Substitutions in a minibinder against an HTH hxlR-type domain-containing protein

Target, an HTH hxlR-type domain-containing protein: MKVSTPLAERFPDAVFAAGCPSRTVLDHVMSKWGLLVLLSLGDGEPLRWSELRRRAEGVSEKMLAQTLRTLVADGFVLRDARPVVPPHVEYSLTPRGLELAALLNPLMVWVVDNAPEILEDAASA

Starting binder: MSLLERLRAEIRRLGEEIGDEAAIDPFLDALDDLSELVLDGDLPREAAERVFGGYFARAIEELIELKRRRQ

Predicted complex (target, then binder):
Amino acid sequence: MKVSTPLAERFPDAVFAAGCPSRTVLDHVMSKWGLLVLLSLGDGEPLRWSELRRRAEGVSEKMLAQTLRTLVADGFVLRDARPVVPPHVEYSLTPRGLELAALLNPLMVWVVDNAPEILEDAASA
Amino acid sequence: MSLLERLRAEIRRLGEEIGDEAAIDPFLDALDDLSELVLDGDLPREAAERVFGGYFARAIEELIELKRRRQ
Repeated sequence: MKVSTPLAERFPDAVFAAGCPSRTVLDHVMSKWGLLVLLSLGDGEPLRWSELRRRAEGVSEKMLAQTLRTLVADGFVLRDARPVVPPHVEYSLTPRGLELAALLNPLMVWVVDNAPEILEDAASA
Repeated sequence: MSLLERLRAEIRRLGEEIGDEAAIDPFLDALDDLSELVLDGDLPREAAERVFGGYFARAIEELIELKRRRQ
């Protein structure tokens, strides 16, 4: 399945089935921290662990590490840990991760553009 | 408060007293990366203290000396 076909028409129930592969991957990617990590790495340059922590304000060190571990296991993120003194750890997107981040980026741009109005409307209700 | 949290606090305090973020940034980055190695399971916490403790102890000594020279 690619562009042009509405998801509901092609897969009316498959995406929502508990335990299906698409649902599992979607849960990893669309989690609050998963999405932020993928977008933070989306320009294709490696980021040091400390820089990711600064960009992902509001996330605990433990939660960020767990999110990255999951995305590495899924093949979206590459971890480059160099066992040297001083310690050095970097993260970057794989080719698969770059492809996904490019699809997620316009979604987030839309959210950034529309969030003030959406939240203002909600507060008036 | 863990050793890593105490080291971070000490380094940050010294940086504020020196007035130079550039002087402490490399040590804070290294400390963050050490924390990640421990969280990811690459390195047991006890081993992290043994392997890298000397590096951070010297970093603190260097920052104390830097503060002294600038005062």

All structures and effects on binding described here were computed by a predictive model, and none was measured.

Step 1. With R8K and E36F in the starting binder, predicted affinity fell sharply. Binder Glu36 had formed a salt bridge with target Arg79 and a hydrogen bond with target Tyr91, neither possible for phenylalanine. Lysine kept the binder's positive charge at position 8, previously near target Arg53. No reliable complex emerged to clarify either effect.

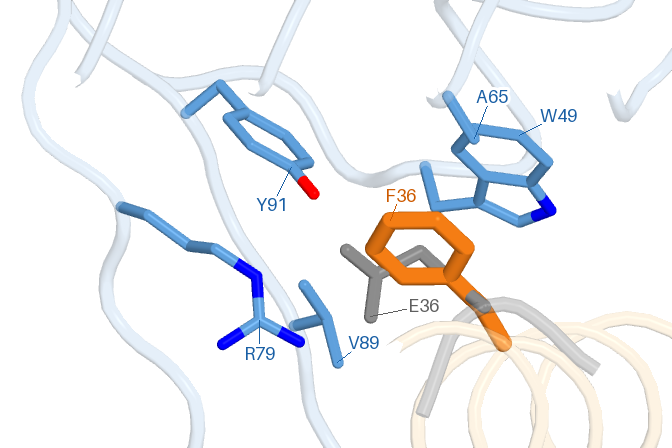
E36F (old side chain gray, new orange) with target Trp49, Arg79, Val89 and Tyr91 (blue). Dashes in these pictures mark polar contacts in a single prediction; only those that persist from model to model count as bonds in the text.

Step 2. E36L and V51R produced a large rise in predicted affinity and became the baseline. Binder Leu36 gave up the glutamate's polar bonds and nestled against target Trp49, Val89 and Tyr91, a patch that probably prefers a nonpolar partner. Binder Arg51 only grazed target Pro83 and Val84, though its contribution was not isolated.

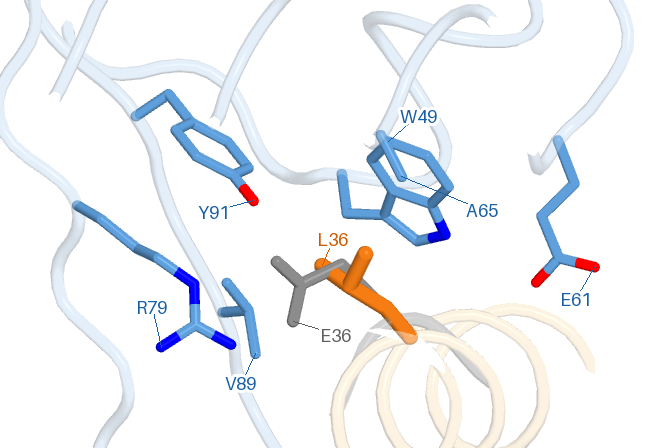
E36L among target Trp49, Arg79, Val89 and Tyr91.

Step 3. Under D25R and L36A, predicted affinity fell. Binder Ala36 still reached target Trp49 but not Val89 or Tyr91, likely leaving the patch underfilled. Binder Arg25 also brought a positive charge near target Arg54.

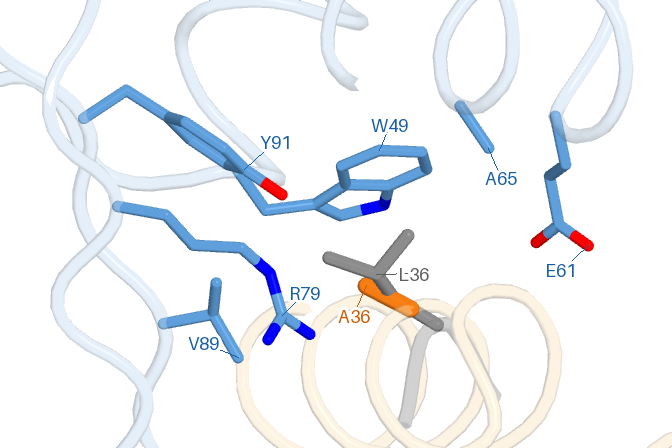
L36A facing target Trp49, Val89 and Tyr91.

Step 4. Pairing D42Y with Y55T made predicted affinity fall steeply, and the binder could not be placed with confidence. Binder Asp42 had paired with target Arg79, while binder Tyr55 had rested on target Val85 and Pro86. Losing the charge, the ring or both may explain the result.

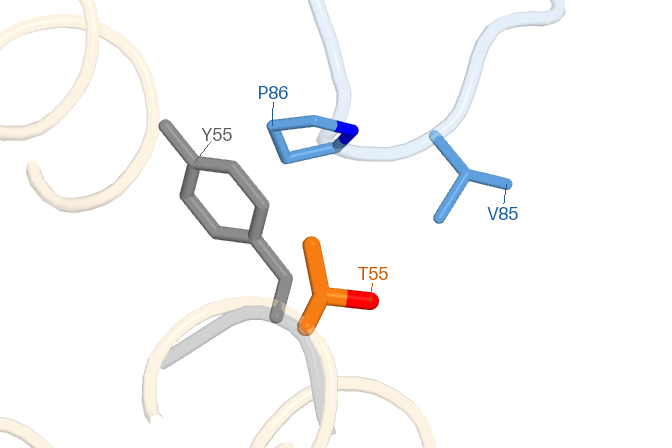
Y55T beside target Val85 and Pro86.

Step 5. L36Y and R51I brought a large fall in predicted affinity, with no dependable pose. Tyrosine may be too bulky where binder Leu36 met target Trp49, Val89 and Tyr91. Isoleucine also replaced the binder arginine that had brushed the target's Pro83 loop.

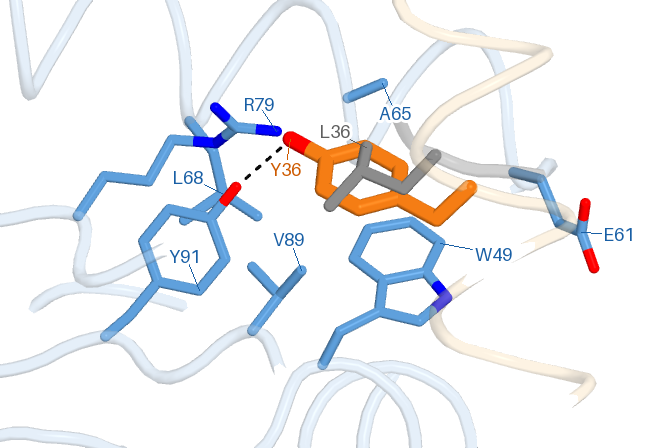
L36Y with target Trp49, Leu68, Val89 and Tyr91.

Step 6. When D29N accompanied L36Y, predicted affinity again fell far. Binder Asn29 kept a hydrogen bond to target Ser50 and added one to Arg54, and binder Tyr36 hydrogen-bonded to target Tyr91. However, binder Asp32 lost its backbone hydrogen bond with target Trp49, and binder Leu39 left target Ala65, suggesting a less well seated helix.

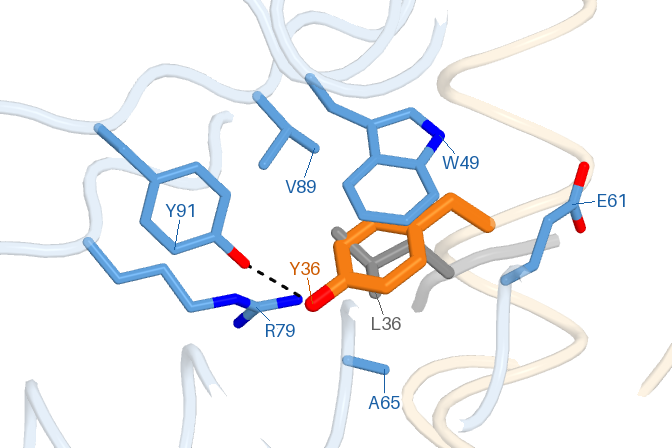
L36Y among target Trp49, Ala65, Val89 and Tyr91.

Step 7. After D33G and L34F, predicted affinity fell heavily. Binder Asp33 had formed a salt bridge with target Arg48 and a hydrogen bond with the backbone of target Val89. Glycine kept neither, and binder Phe34 only skimmed target Pro87. The binder shifted, as though it had lost an anchor.

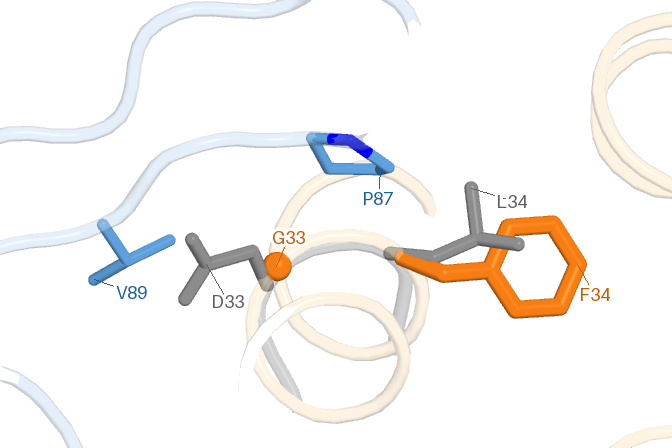
D33G and L34F near target Pro87 and Val89, with the old binder laid onto the new pose.

Step 8. D33T with D40S led to a fall in predicted affinity. Binder Thr33 still lay against target Pro87, His88 and Val89 but lacked the aspartate's polar bonds, while binder Ser40 gave up salt bridges to target Arg69 and Arg79. Packing alone apparently could not replace charge pairing.

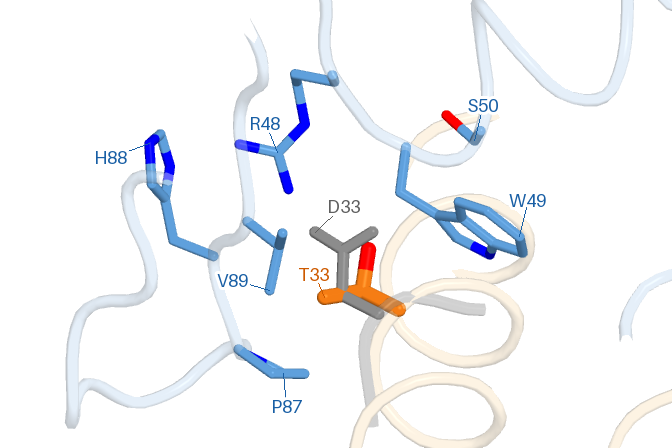
D33T with target Arg48, Pro87, His88 and Val89.

Step 9. With D33L and Y55M, predicted affinity fell greatly and the pose became uncertain. Leucine is close to aspartate in size but cannot pair with target Arg48, and methionine lacks the flat ring that had covered target Val85 and Pro86.

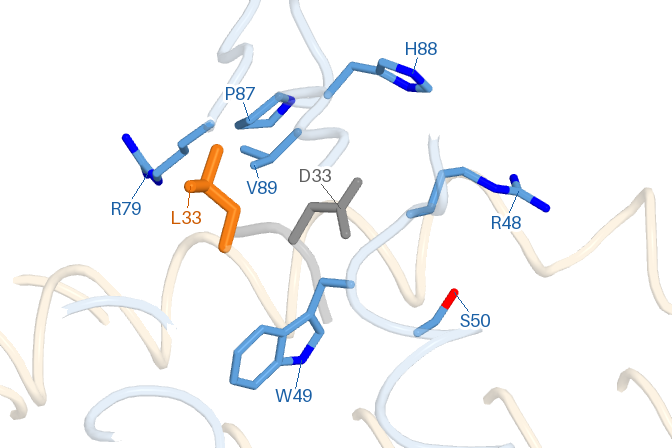
D33L near target Arg48, Pro87, His88 and Val89.

Step 10. A30Y and D33V caused a steep fall in predicted affinity, leaving no reliable complex. Valine could not reproduce the bonds of binder Asp33, and tyrosine may have crowded target Arg48, Pro86 and Pro87, which binder Ala30 had just reached.

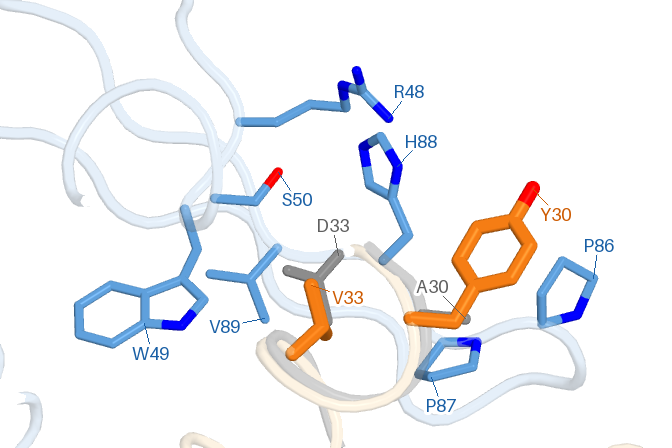
D33V and A30Y with target Arg48, Pro86, Pro87 and Val89.

Step 11. For L36M with L39F, predicted affinity fell sharply. Binder Met36 gained target Ala65 but lost Tyr91, and binder Phe39 kept target Ala65 but lost Glu61. Repulsion may have contributed, since binder Arg12 now approached target Arg53 and binder Asp32 approached target Glu61.

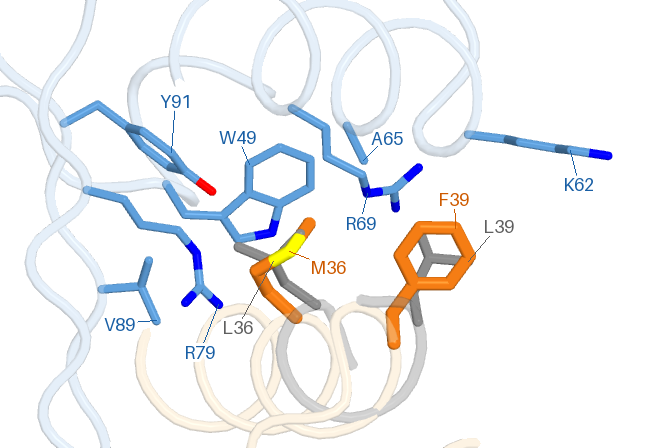
L36M and L39F with target Trp49, Ala65, Val89 and Tyr91.

Step 12. D32W and L34I made predicted affinity fall a long way, with no trustworthy placement. Binder Asp32 had sat against target Ser50 and paired with Arg53, a polar site probably ill suited to a large neutral ring. The effect of isoleucine beside target Pro87 could not be separated.

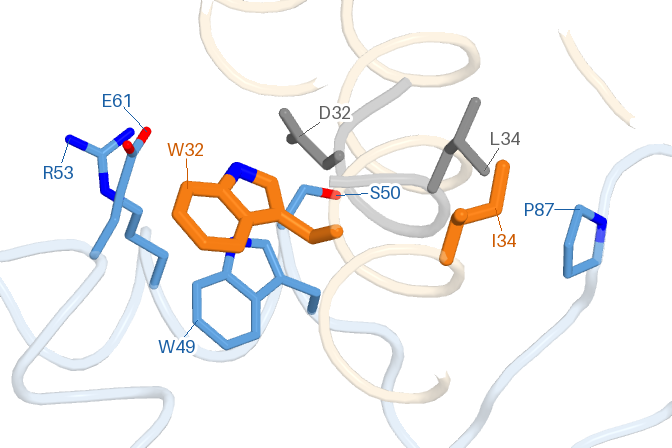
D32W and L34I with target Trp49, Ser50, Arg53 and Pro87.

Step 13. With D25R and S35E, predicted affinity rose, and both entered the baseline. The contacts explain this poorly: binder Arg25 lay near the like-charged target Arg54, and binder Glu35, like the serine before it, hardly met target Glu61. The visible gain was binder Ala30 settling against target Pro86.

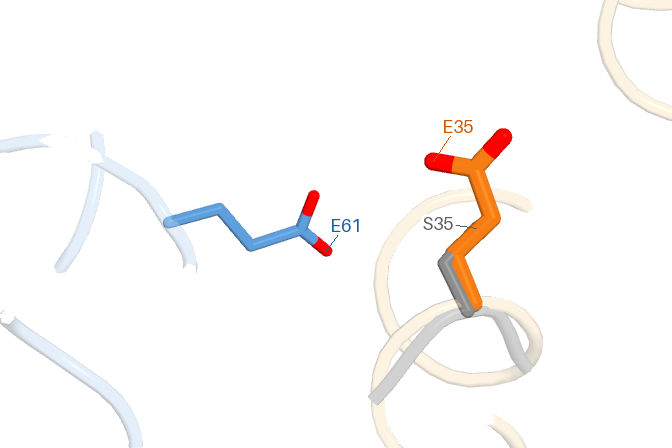
S35E beside target Glu61.

Step 14. R25Y and A30S gave a fall in predicted affinity. Binder Tyr25 found no lasting partner, and binder Ser30 exchanged packing against target Pro86 for a hydrogen bond to Arg48. The small nonpolar contact may have been worth more.

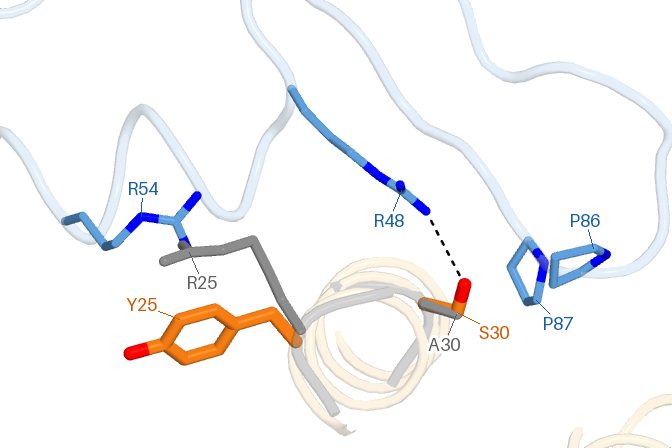
A30S and R25Y with target Arg48, Arg54, Pro86 and Pro87.

Step 15. Following L34W and the reversion E35S, predicted affinity rose, setting a new baseline. Binder Ser35 hydrogen-bonded to target Glu61, plausibly a better match than another acid. Binder Trp34 only brushed target Pro87, but the binder's third helix engaged further: Arg51 bonded to the backbone of target Pro83, and Phe56 met target Pro87.

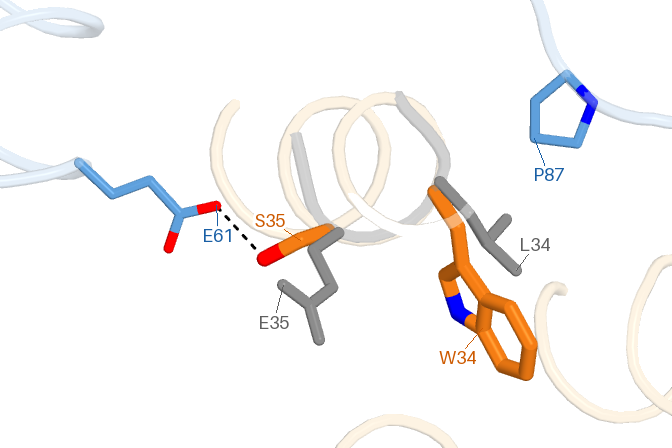
E35S and L34W with target Glu61 and Pro87.

Step 16. D33Q and F52M resulted in a large fall in predicted affinity. Binder Gln33 kept the hydrogen bond to the backbone of target Val89 but not the salt bridge to Arg48. Binder Met52 lost hold of target Val85 and Pro87, and new packing there by binder Trp34 evidently did not compensate.

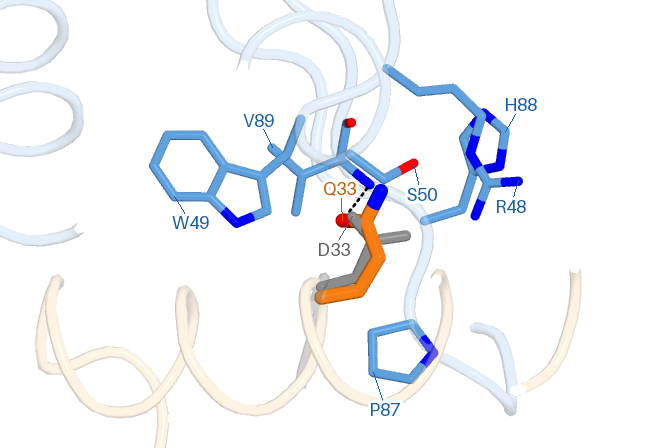
D33Q with target Arg48, Trp49, Pro87 and Val89.

Step 17. Under S35E and L36A, predicted affinity fell steeply. Binder Glu35 replaced the hydrogen bond to target Glu61 with a meeting of negative charges, while binder Ala36 lost target Val89 and Tyr91. Both changes plausibly hurt.

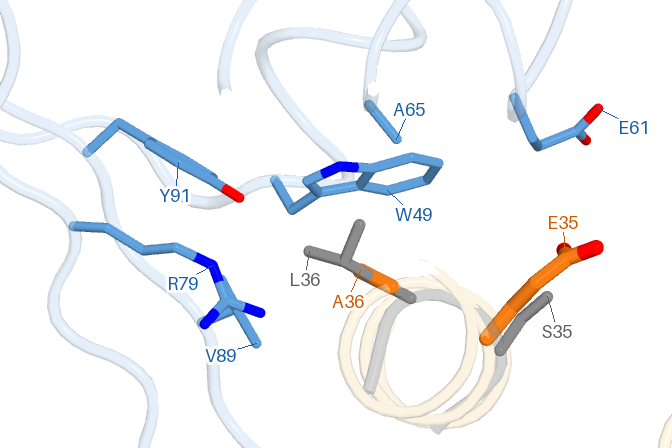
L36A and S35E with target Trp49, Glu61, Val89 and Tyr91.

Step 18. Combining D33L with R51F made predicted affinity fall heavily, and no convincing pose remained. The nonpolar replacements could supply neither the bonds from binder Asp33 to target Arg48 and Val89 nor the bond from binder Arg51 to target Pro83.

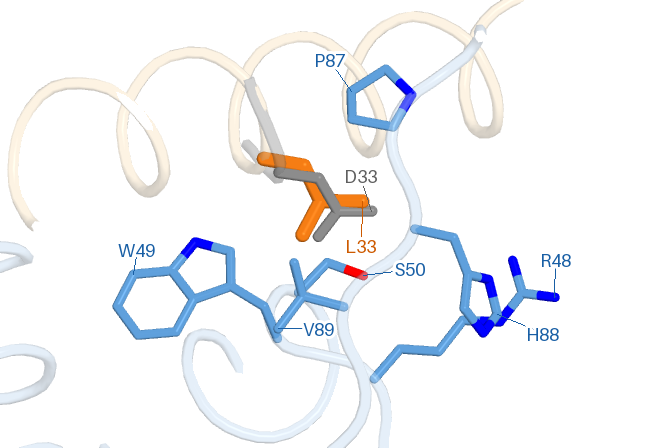
D33L among target Arg48, Pro87, His88 and Val89.

Step 19. With L36A and F52Y, predicted affinity fell far. Binder Tyr52 preserved the contacts with target Val85 and Pro87, whereas binder Ala36 again reached only target Trp49. This points toward the missing leucine, although a cost from the added hydroxyl cannot be excluded.

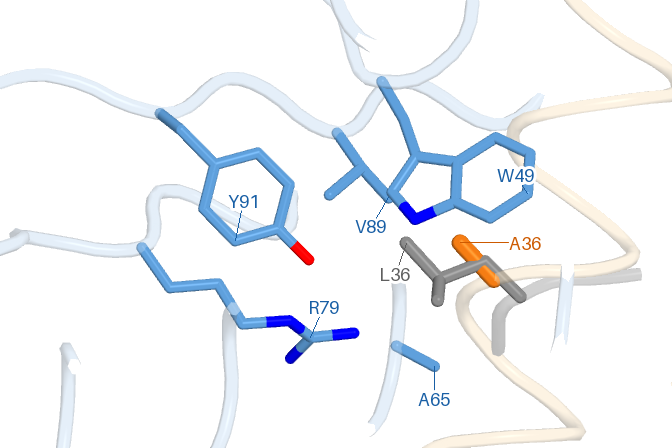
L36A with target Trp49, Val89 and Tyr91.

The best design by predicted affinity came from step 15 and ranked far above the start, carrying D25R, L34W, E36L and V51R: MSLLERLRAEIRRLGEEIGDEAAIRPFLDALDDWSLLVLDGDLPREAAERRFGGYFARAIEELIELKRRRQ

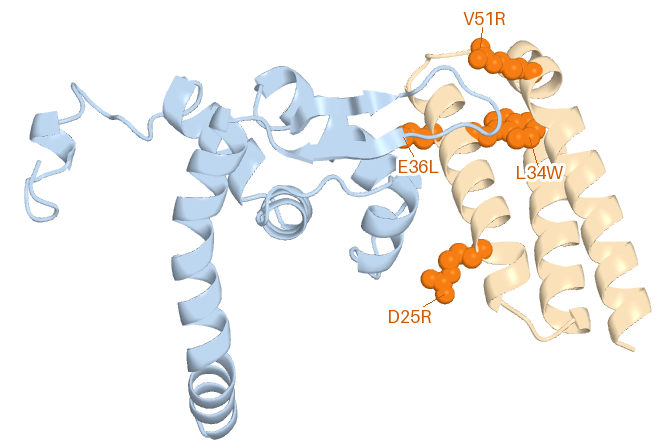
The whole final complex, target pale blue and binder pale orange, with side chains that differ from the start as orange spheres.

The predictions favor a binder whose second helix sets acidic side chains around a compact nonpolar center, although paired substitutions make each preference an inference. Binder position 36 is best served by leucine against target Trp49, Val89 and Tyr91. Position 33 favors aspartate, which engages both target Arg48 and the Val89 backbone, and every variant replacing it lost predicted affinity. Binder Asp29, Asp32, Asp40 and Asp42 complement the target's Arg54, Arg53, Arg69 and Arg79, while a small hydrogen-bonding serine at binder position 35 suits target Glu61.

The target loop from Pro83 to Pro87 is best covered in the models by binder Phe52, Tyr55 and Phe56, with Ala30 kept small and Arg51 reaching the loop's backbone. Binder Arg25 and Trp34 have no clear direct role. The predictions disfavor neutralizing the interface aspartates, removing the aromatic rings over that loop, and replacing binder Leu36 with alanine, methionine or an aromatic residue.